Scientist: The target is a PAS fold-4 domain-containing protein from Halodesulfovibrio: MCRPLEALTHTATELGSAPLPTEIPKELELDALTMALVRSGEVFSRRMQNATERRSYFESLFKGMPGYVSVVDTSFTIVHANNAFMETFAIAEGRSCRHVCTREFPGGNCPVAKVFISKEPVVVTEEGIYPDGTAALWLVSVSPVFDSMGQLAAAIESRLDISEVVKADVTRLYGT

The starting minibinder is: SFLKSMLKHLRLQREVIKILKEKIEESDDDDDDKEKKKKKLKRLKKIEKQIEVQEILFSSLLNL

How does it sit?

Colleague: Its first helix lies along the target's strands, with binder H9 hydrogen-bonding to target S143 and S158. Its second helix meets target helix residues Y57, F58 and L61 and the loops holding P66 and V165. All structures and binding changes here are computed, not measured.

Scientist: Is mutating the binder with H9Y and D29P favourable for binding?

Colleague: No, it is predicted to be strongly unfavourable. The bulkier tyrosine keeps the hydrogen bond to target S158 but loses the one to S143, along with packing on S141 and V142. Binder loop position 29 makes no steady contact either way.

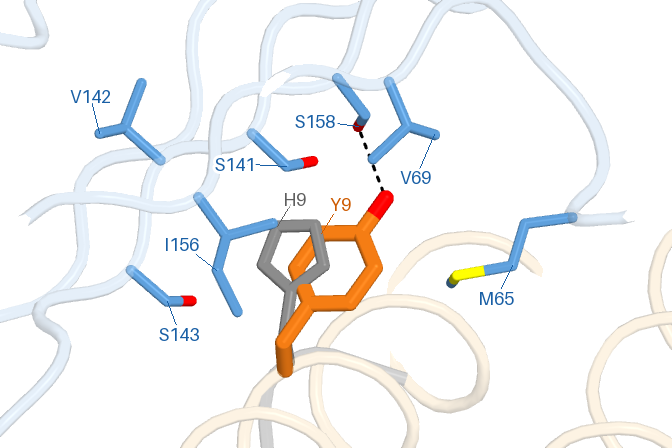
H9Y near target S141, S143, I156 and S158, with the old side chain gray, the new one orange and target residues blue. Each close-up shows one of several predicted models, with close polar atoms joined by dashes; the text goes by what most predictions agree on, which may be fewer bonds.

Scientist: Do L12N and D32L make the starting design stickier?

Colleague: No, it is predicted to be about equally sticky. Leucine packs on target V123, which the polar asparagine only grazes, so that contact seems dispensable. Binder loop position 32 stays clear of the target.

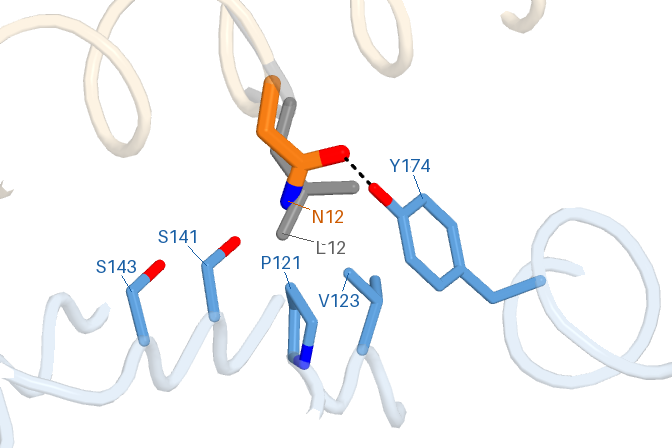
L12N near target P121 and V123.

Scientist: Would the H9T, I56V mutant bind better or worse than the running best?

Colleague: Far worse, the model predicts. The short threonine bonds to target S143 but loses S158 and the histidine's packing. Valine gives up contact with target V38, and the pose shifts. Either mutation could contribute.

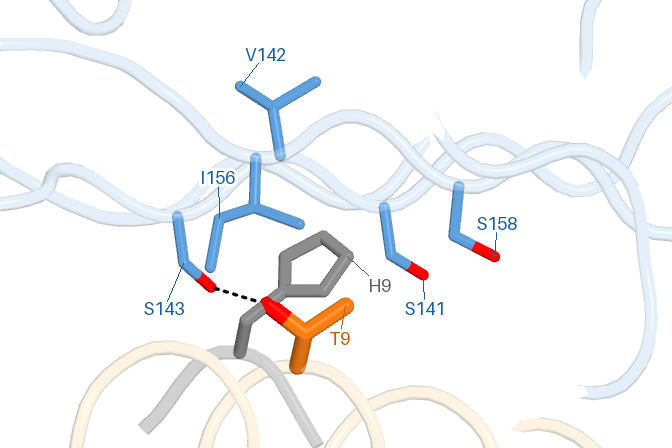
H9T near target S143, I156 and S158.

Scientist: Are Q13E and F58I favourable?

Colleague: They are predicted to be neutral. Glutamate keeps glutamine's hydrogen bond to target S158. Binder F58 packs on target F58 and L61, whereas isoleucine just brushes L61, and the pose shifts. The contacts don't explain why this costs so little.

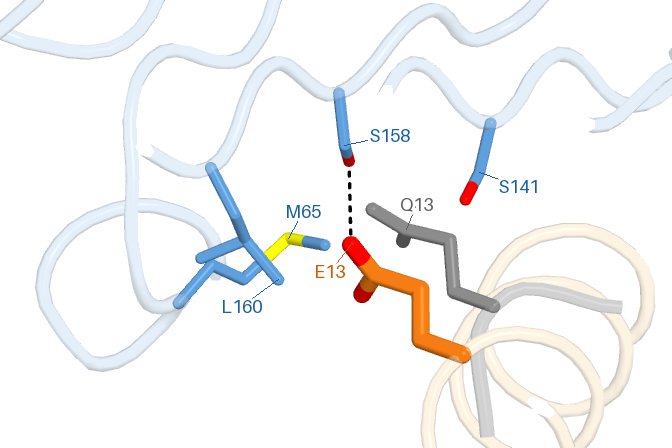
Q13E near target S141 and S158.

Scientist: Do R43K and L61F make it stickier?

Colleague: No, about equally sticky in the prediction. Lysine trades arginine's hydrogen bond to the target's D161 backbone for a salt bridge with E164 and packing on V165. Phenylalanine retains leucine's contacts with the target helix and adds R54, without evident benefit.

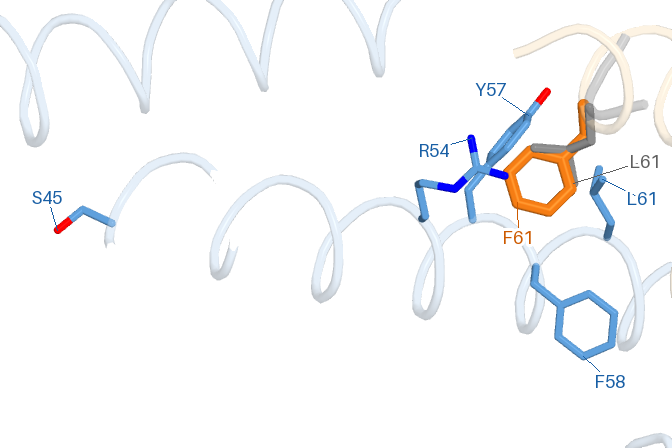
L61F near target R54, Y57, F58 and L61.

Scientist: Would L12N with L64Y bind better or worse?

Colleague: Neither; the predicted binding is about the same. Asparagine again loosens contact with target V123. At the binder's tip, residue 64 gains a backbone hydrogen bond to target R54, while binder Q13 loses its bond to target S158.

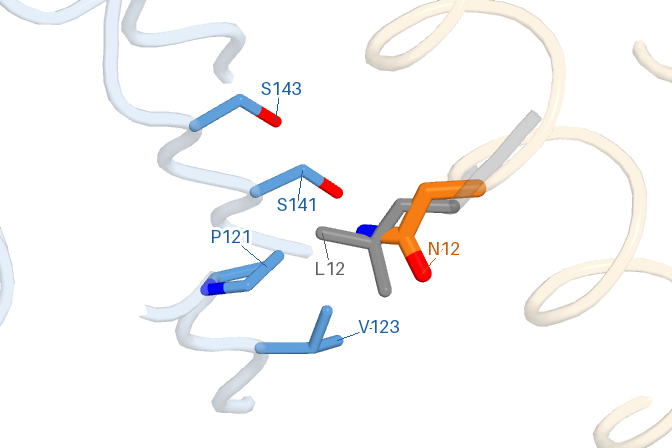
L12N near target P121, V123 and S141.

Scientist: Are Q13T and S60E favourable?

Colleague: Neutral, by the prediction. Threonine hydrogen-bonds to target S141 instead of S158, suggesting either serine can serve. Binder S60 only skims the target, and glutamate finds no steady partner.

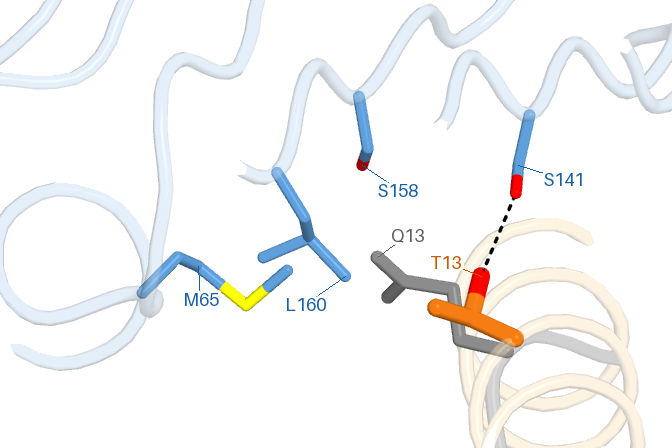
Q13T near target S141 and S158.

Scientist: Do S1W and H9L make it stickier?

Colleague: No, it is predicted to be far less sticky, with no reliable pose from which to read contacts. Leucine cannot make histidine's side-chain hydrogen bonds, a plausible cause, though tryptophan also adds bulk where serine grazes target F146.

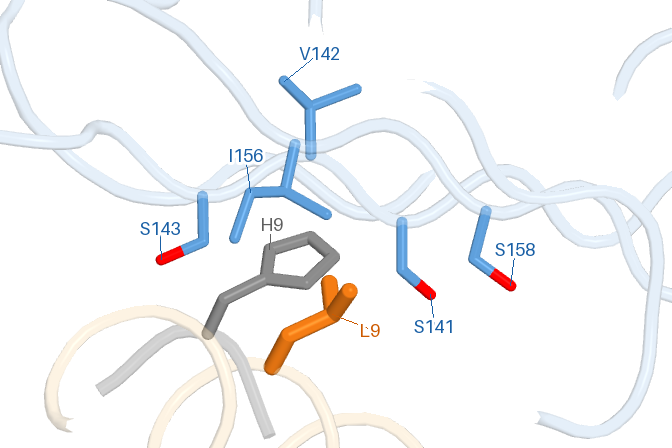
H9L near target S143, I156 and S158.

Scientist: Would S60E with L64N bind better or worse?

Colleague: About the same, the model says. Glutamate now lies against target E42, bringing like charges together. Asparagine packs on target S45 and makes a backbone hydrogen bond to R54, which may compensate.

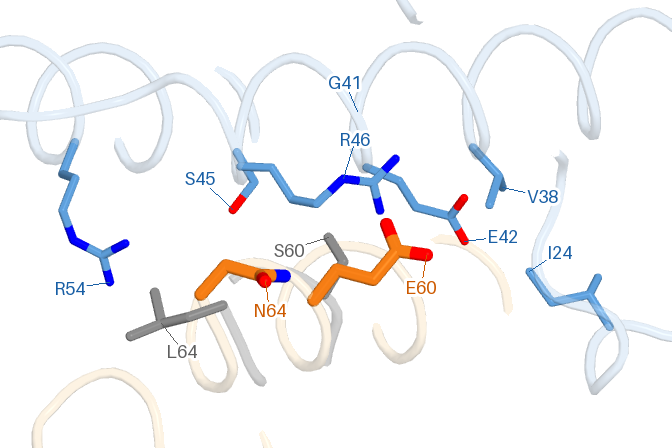
S60E and L64N near target E42, S45 and R54.

Scientist: Are H9M and R43Y favourable?

Colleague: No, they are predicted to be strongly unfavourable. Methionine packs on target I156 and S158 but makes neither of histidine's hydrogen bonds. Tyrosine preserves the bond to the target's D161 backbone and adds packing on V165, so suspicion falls on position 9.

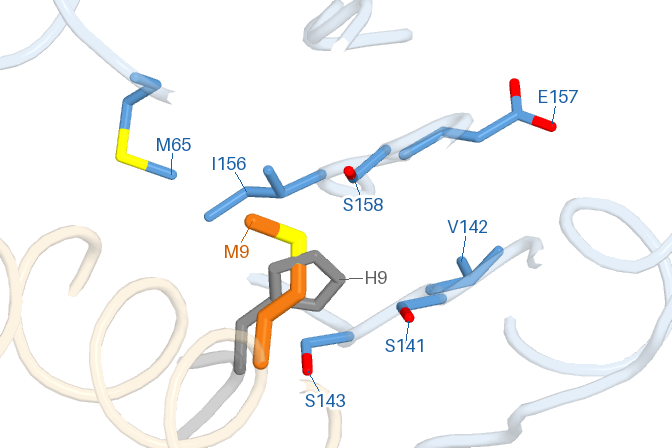
H9M near target S143, I156 and S158.

Scientist: Do H9T and S27D make it stickier?

Colleague: No, far less sticky in the prediction, and no trustworthy pose emerges. Binder S27 sits in a loop without steady target contact, so losing the histidine is the likelier cause.

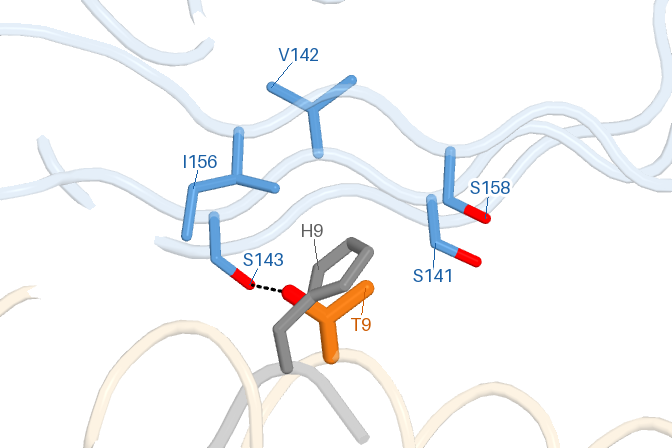
H9T near target S141, S143 and S158.

Scientist: Would K40R with K49R bind better or worse?

Colleague: Neither; predicted binding holds level. Arginine 40 keeps lysine's packing on target V165 and adds a hydrogen bond to the E164 backbone. Binder position 49 has no steady partner before or after.

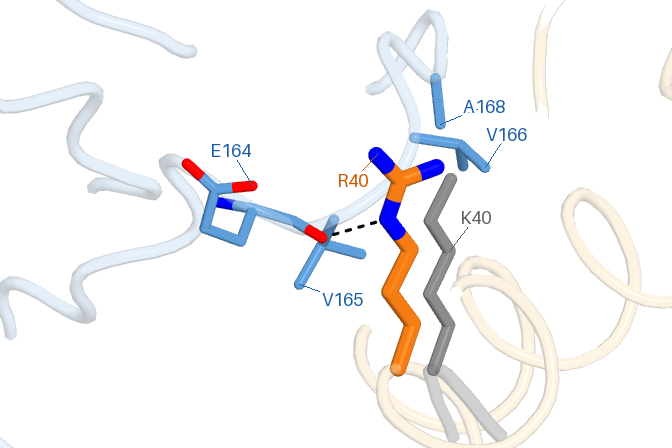
K40R near target E164 and V165.

Scientist: Are Q13N and K40Y favourable?

Colleague: They are predicted to be neutral. Asparagine bonds to target S141 as well as S158. Tyrosine keeps the V165 contact, packs on target E164 and bonds to its backbone. The extra bonds bring no evident gain, so the starting design remains the running best.

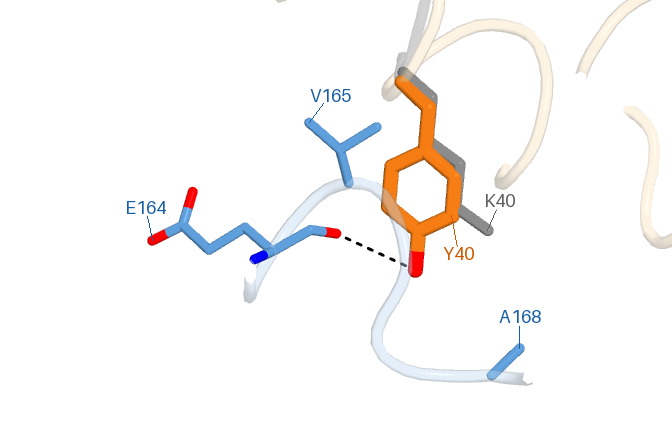
K40Y near target E164 and V165.

Scientist: Do F2M and I51L make it stickier?

Colleague: Yes, it is predicted to be stickier, and both carry forward into the running best. Methionine keeps phenylalanine's packing on target F58, V71 and V145 but drops I156. Leucine rests on target P66 as isoleucine does, and binder L61 gains contact with target R54. A flexible chain may fit that hydrophobic patch better than a ring, but the contacts don't settle why, or which mutation helps.

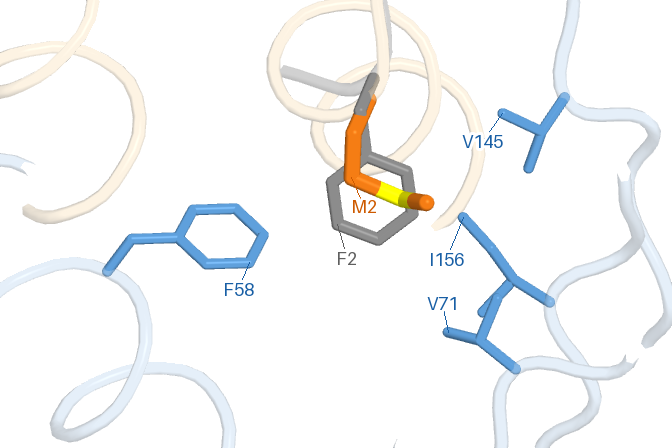
F2M near target F58, V71, V145 and I156.

Scientist: Would adding H9T and Q13I bind better or worse than this running best?

Colleague: Far worse, by the prediction. Threonine keeps only the bond to target S143, while isoleucine packs on S141 and cannot replace glutamine's bond to S158. That target serine thus loses both binder partners.

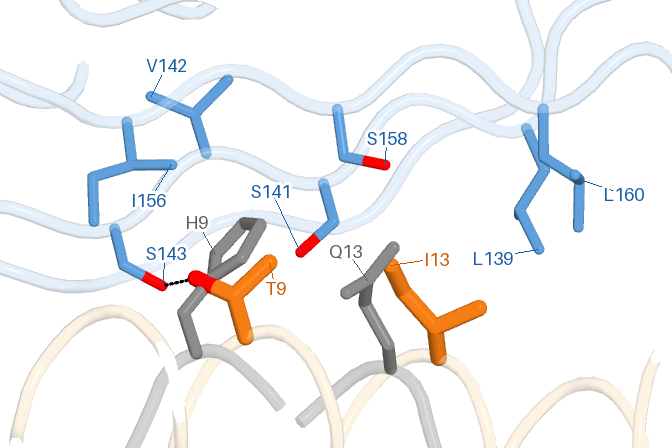
H9T and Q13I near target S141, S143 and S158.

Scientist: Are R43Y and Q54S favourable?

Colleague: Yes, they are predicted to be favourable, and both join the running best. Tyrosine keeps the target D161 backbone bond and V165 packing that arginine makes in this background, but loses the E164 salt bridge. The small serine only grazes target M65, where glutamine packs. These contacts don't explain the gain, and neither mutation can take the credit alone. The result does suggest that H9M accounts for the earlier loss alongside R43Y.

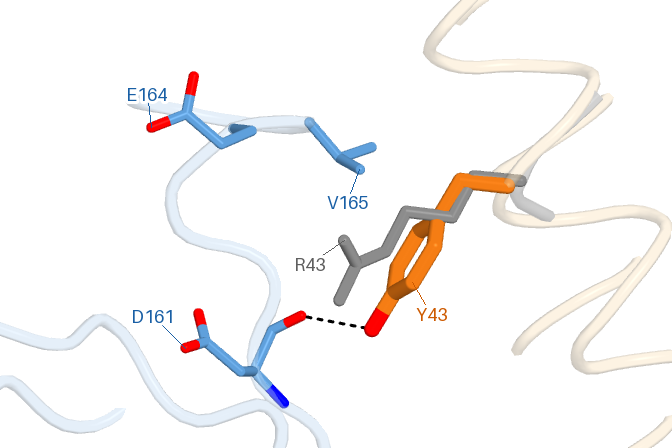
R43Y near target D161, E164 and V165.

Scientist: Do S5A and K23E make it stickier?

Colleague: No, about equally sticky in the prediction, so neither is kept. Alanine packs on target V145 as serine does, and glutamate on target L173 as lysine does. Neither the hydroxyl nor the positive charge seems essential.

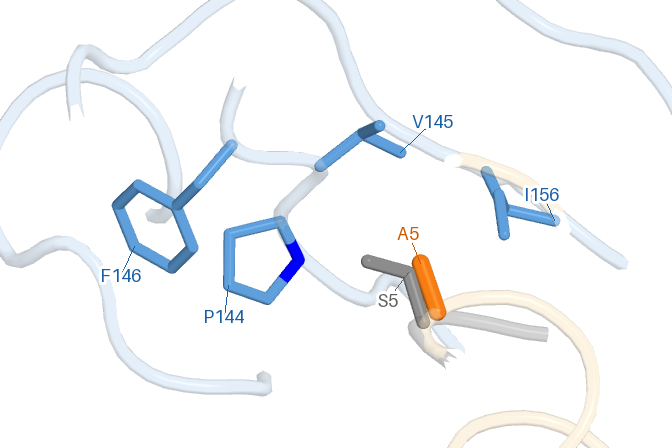
S5A near target P144, V145 and F146.

Scientist: Which design is best overall?

Colleague: The one carrying F2M, R43Y, I51L and Q54S, which has a confidently modelled interface and is predicted to bind better than the start: SMLKSMLKHLRLQREVIKILKEKIEESDDDDDDKEKKKKKLKYLKKIEKQLEVSEILFSSLLNL

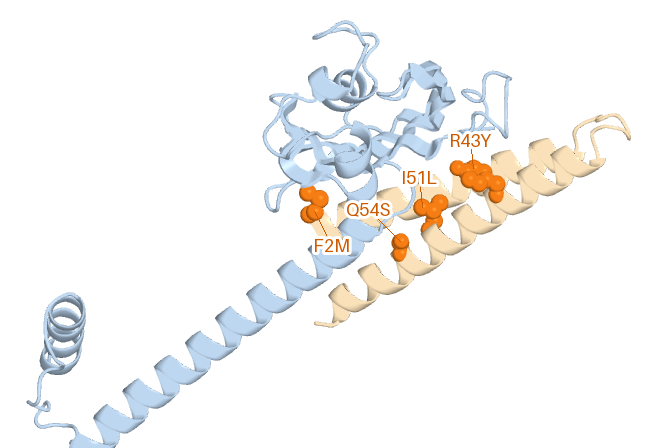
The final complex, with the target pale blue, the binder pale orange and side chains that differ from the start as orange spheres.

Scientist: What does this target want from a binder?

Colleague: Above all, the predictions favour histidine at binder position 9, packed against the target's strands and bonded to both S143 and S158. Every mutant replacing it fares far worse. Each carries a second mutation, but the shared pattern suggests that a compact ring with two hydrogen-bonding nitrogens suits this site.

Around it, the modelled interface is largely hydrophobic. Binder M2, M6, L10, L57, F58 and L61 cover the target surface formed by F58, L61, F62, M65, V145 and I156, while binder V16, L20 and L44 meet target L139, V166 and V165. The predictions favour methionine at 2 paired with leucine at 51, and tyrosine at 43 paired with serine at 54. Binder position 13 accepts several polar side chains that reach a target serine, and positions 12, 40, 60 and 64 tolerate the changes tried. They argue against tyrosine, threonine, leucine or methionine at 9, and against assuming that extra hydrogen bonds at the edges will strengthen binding.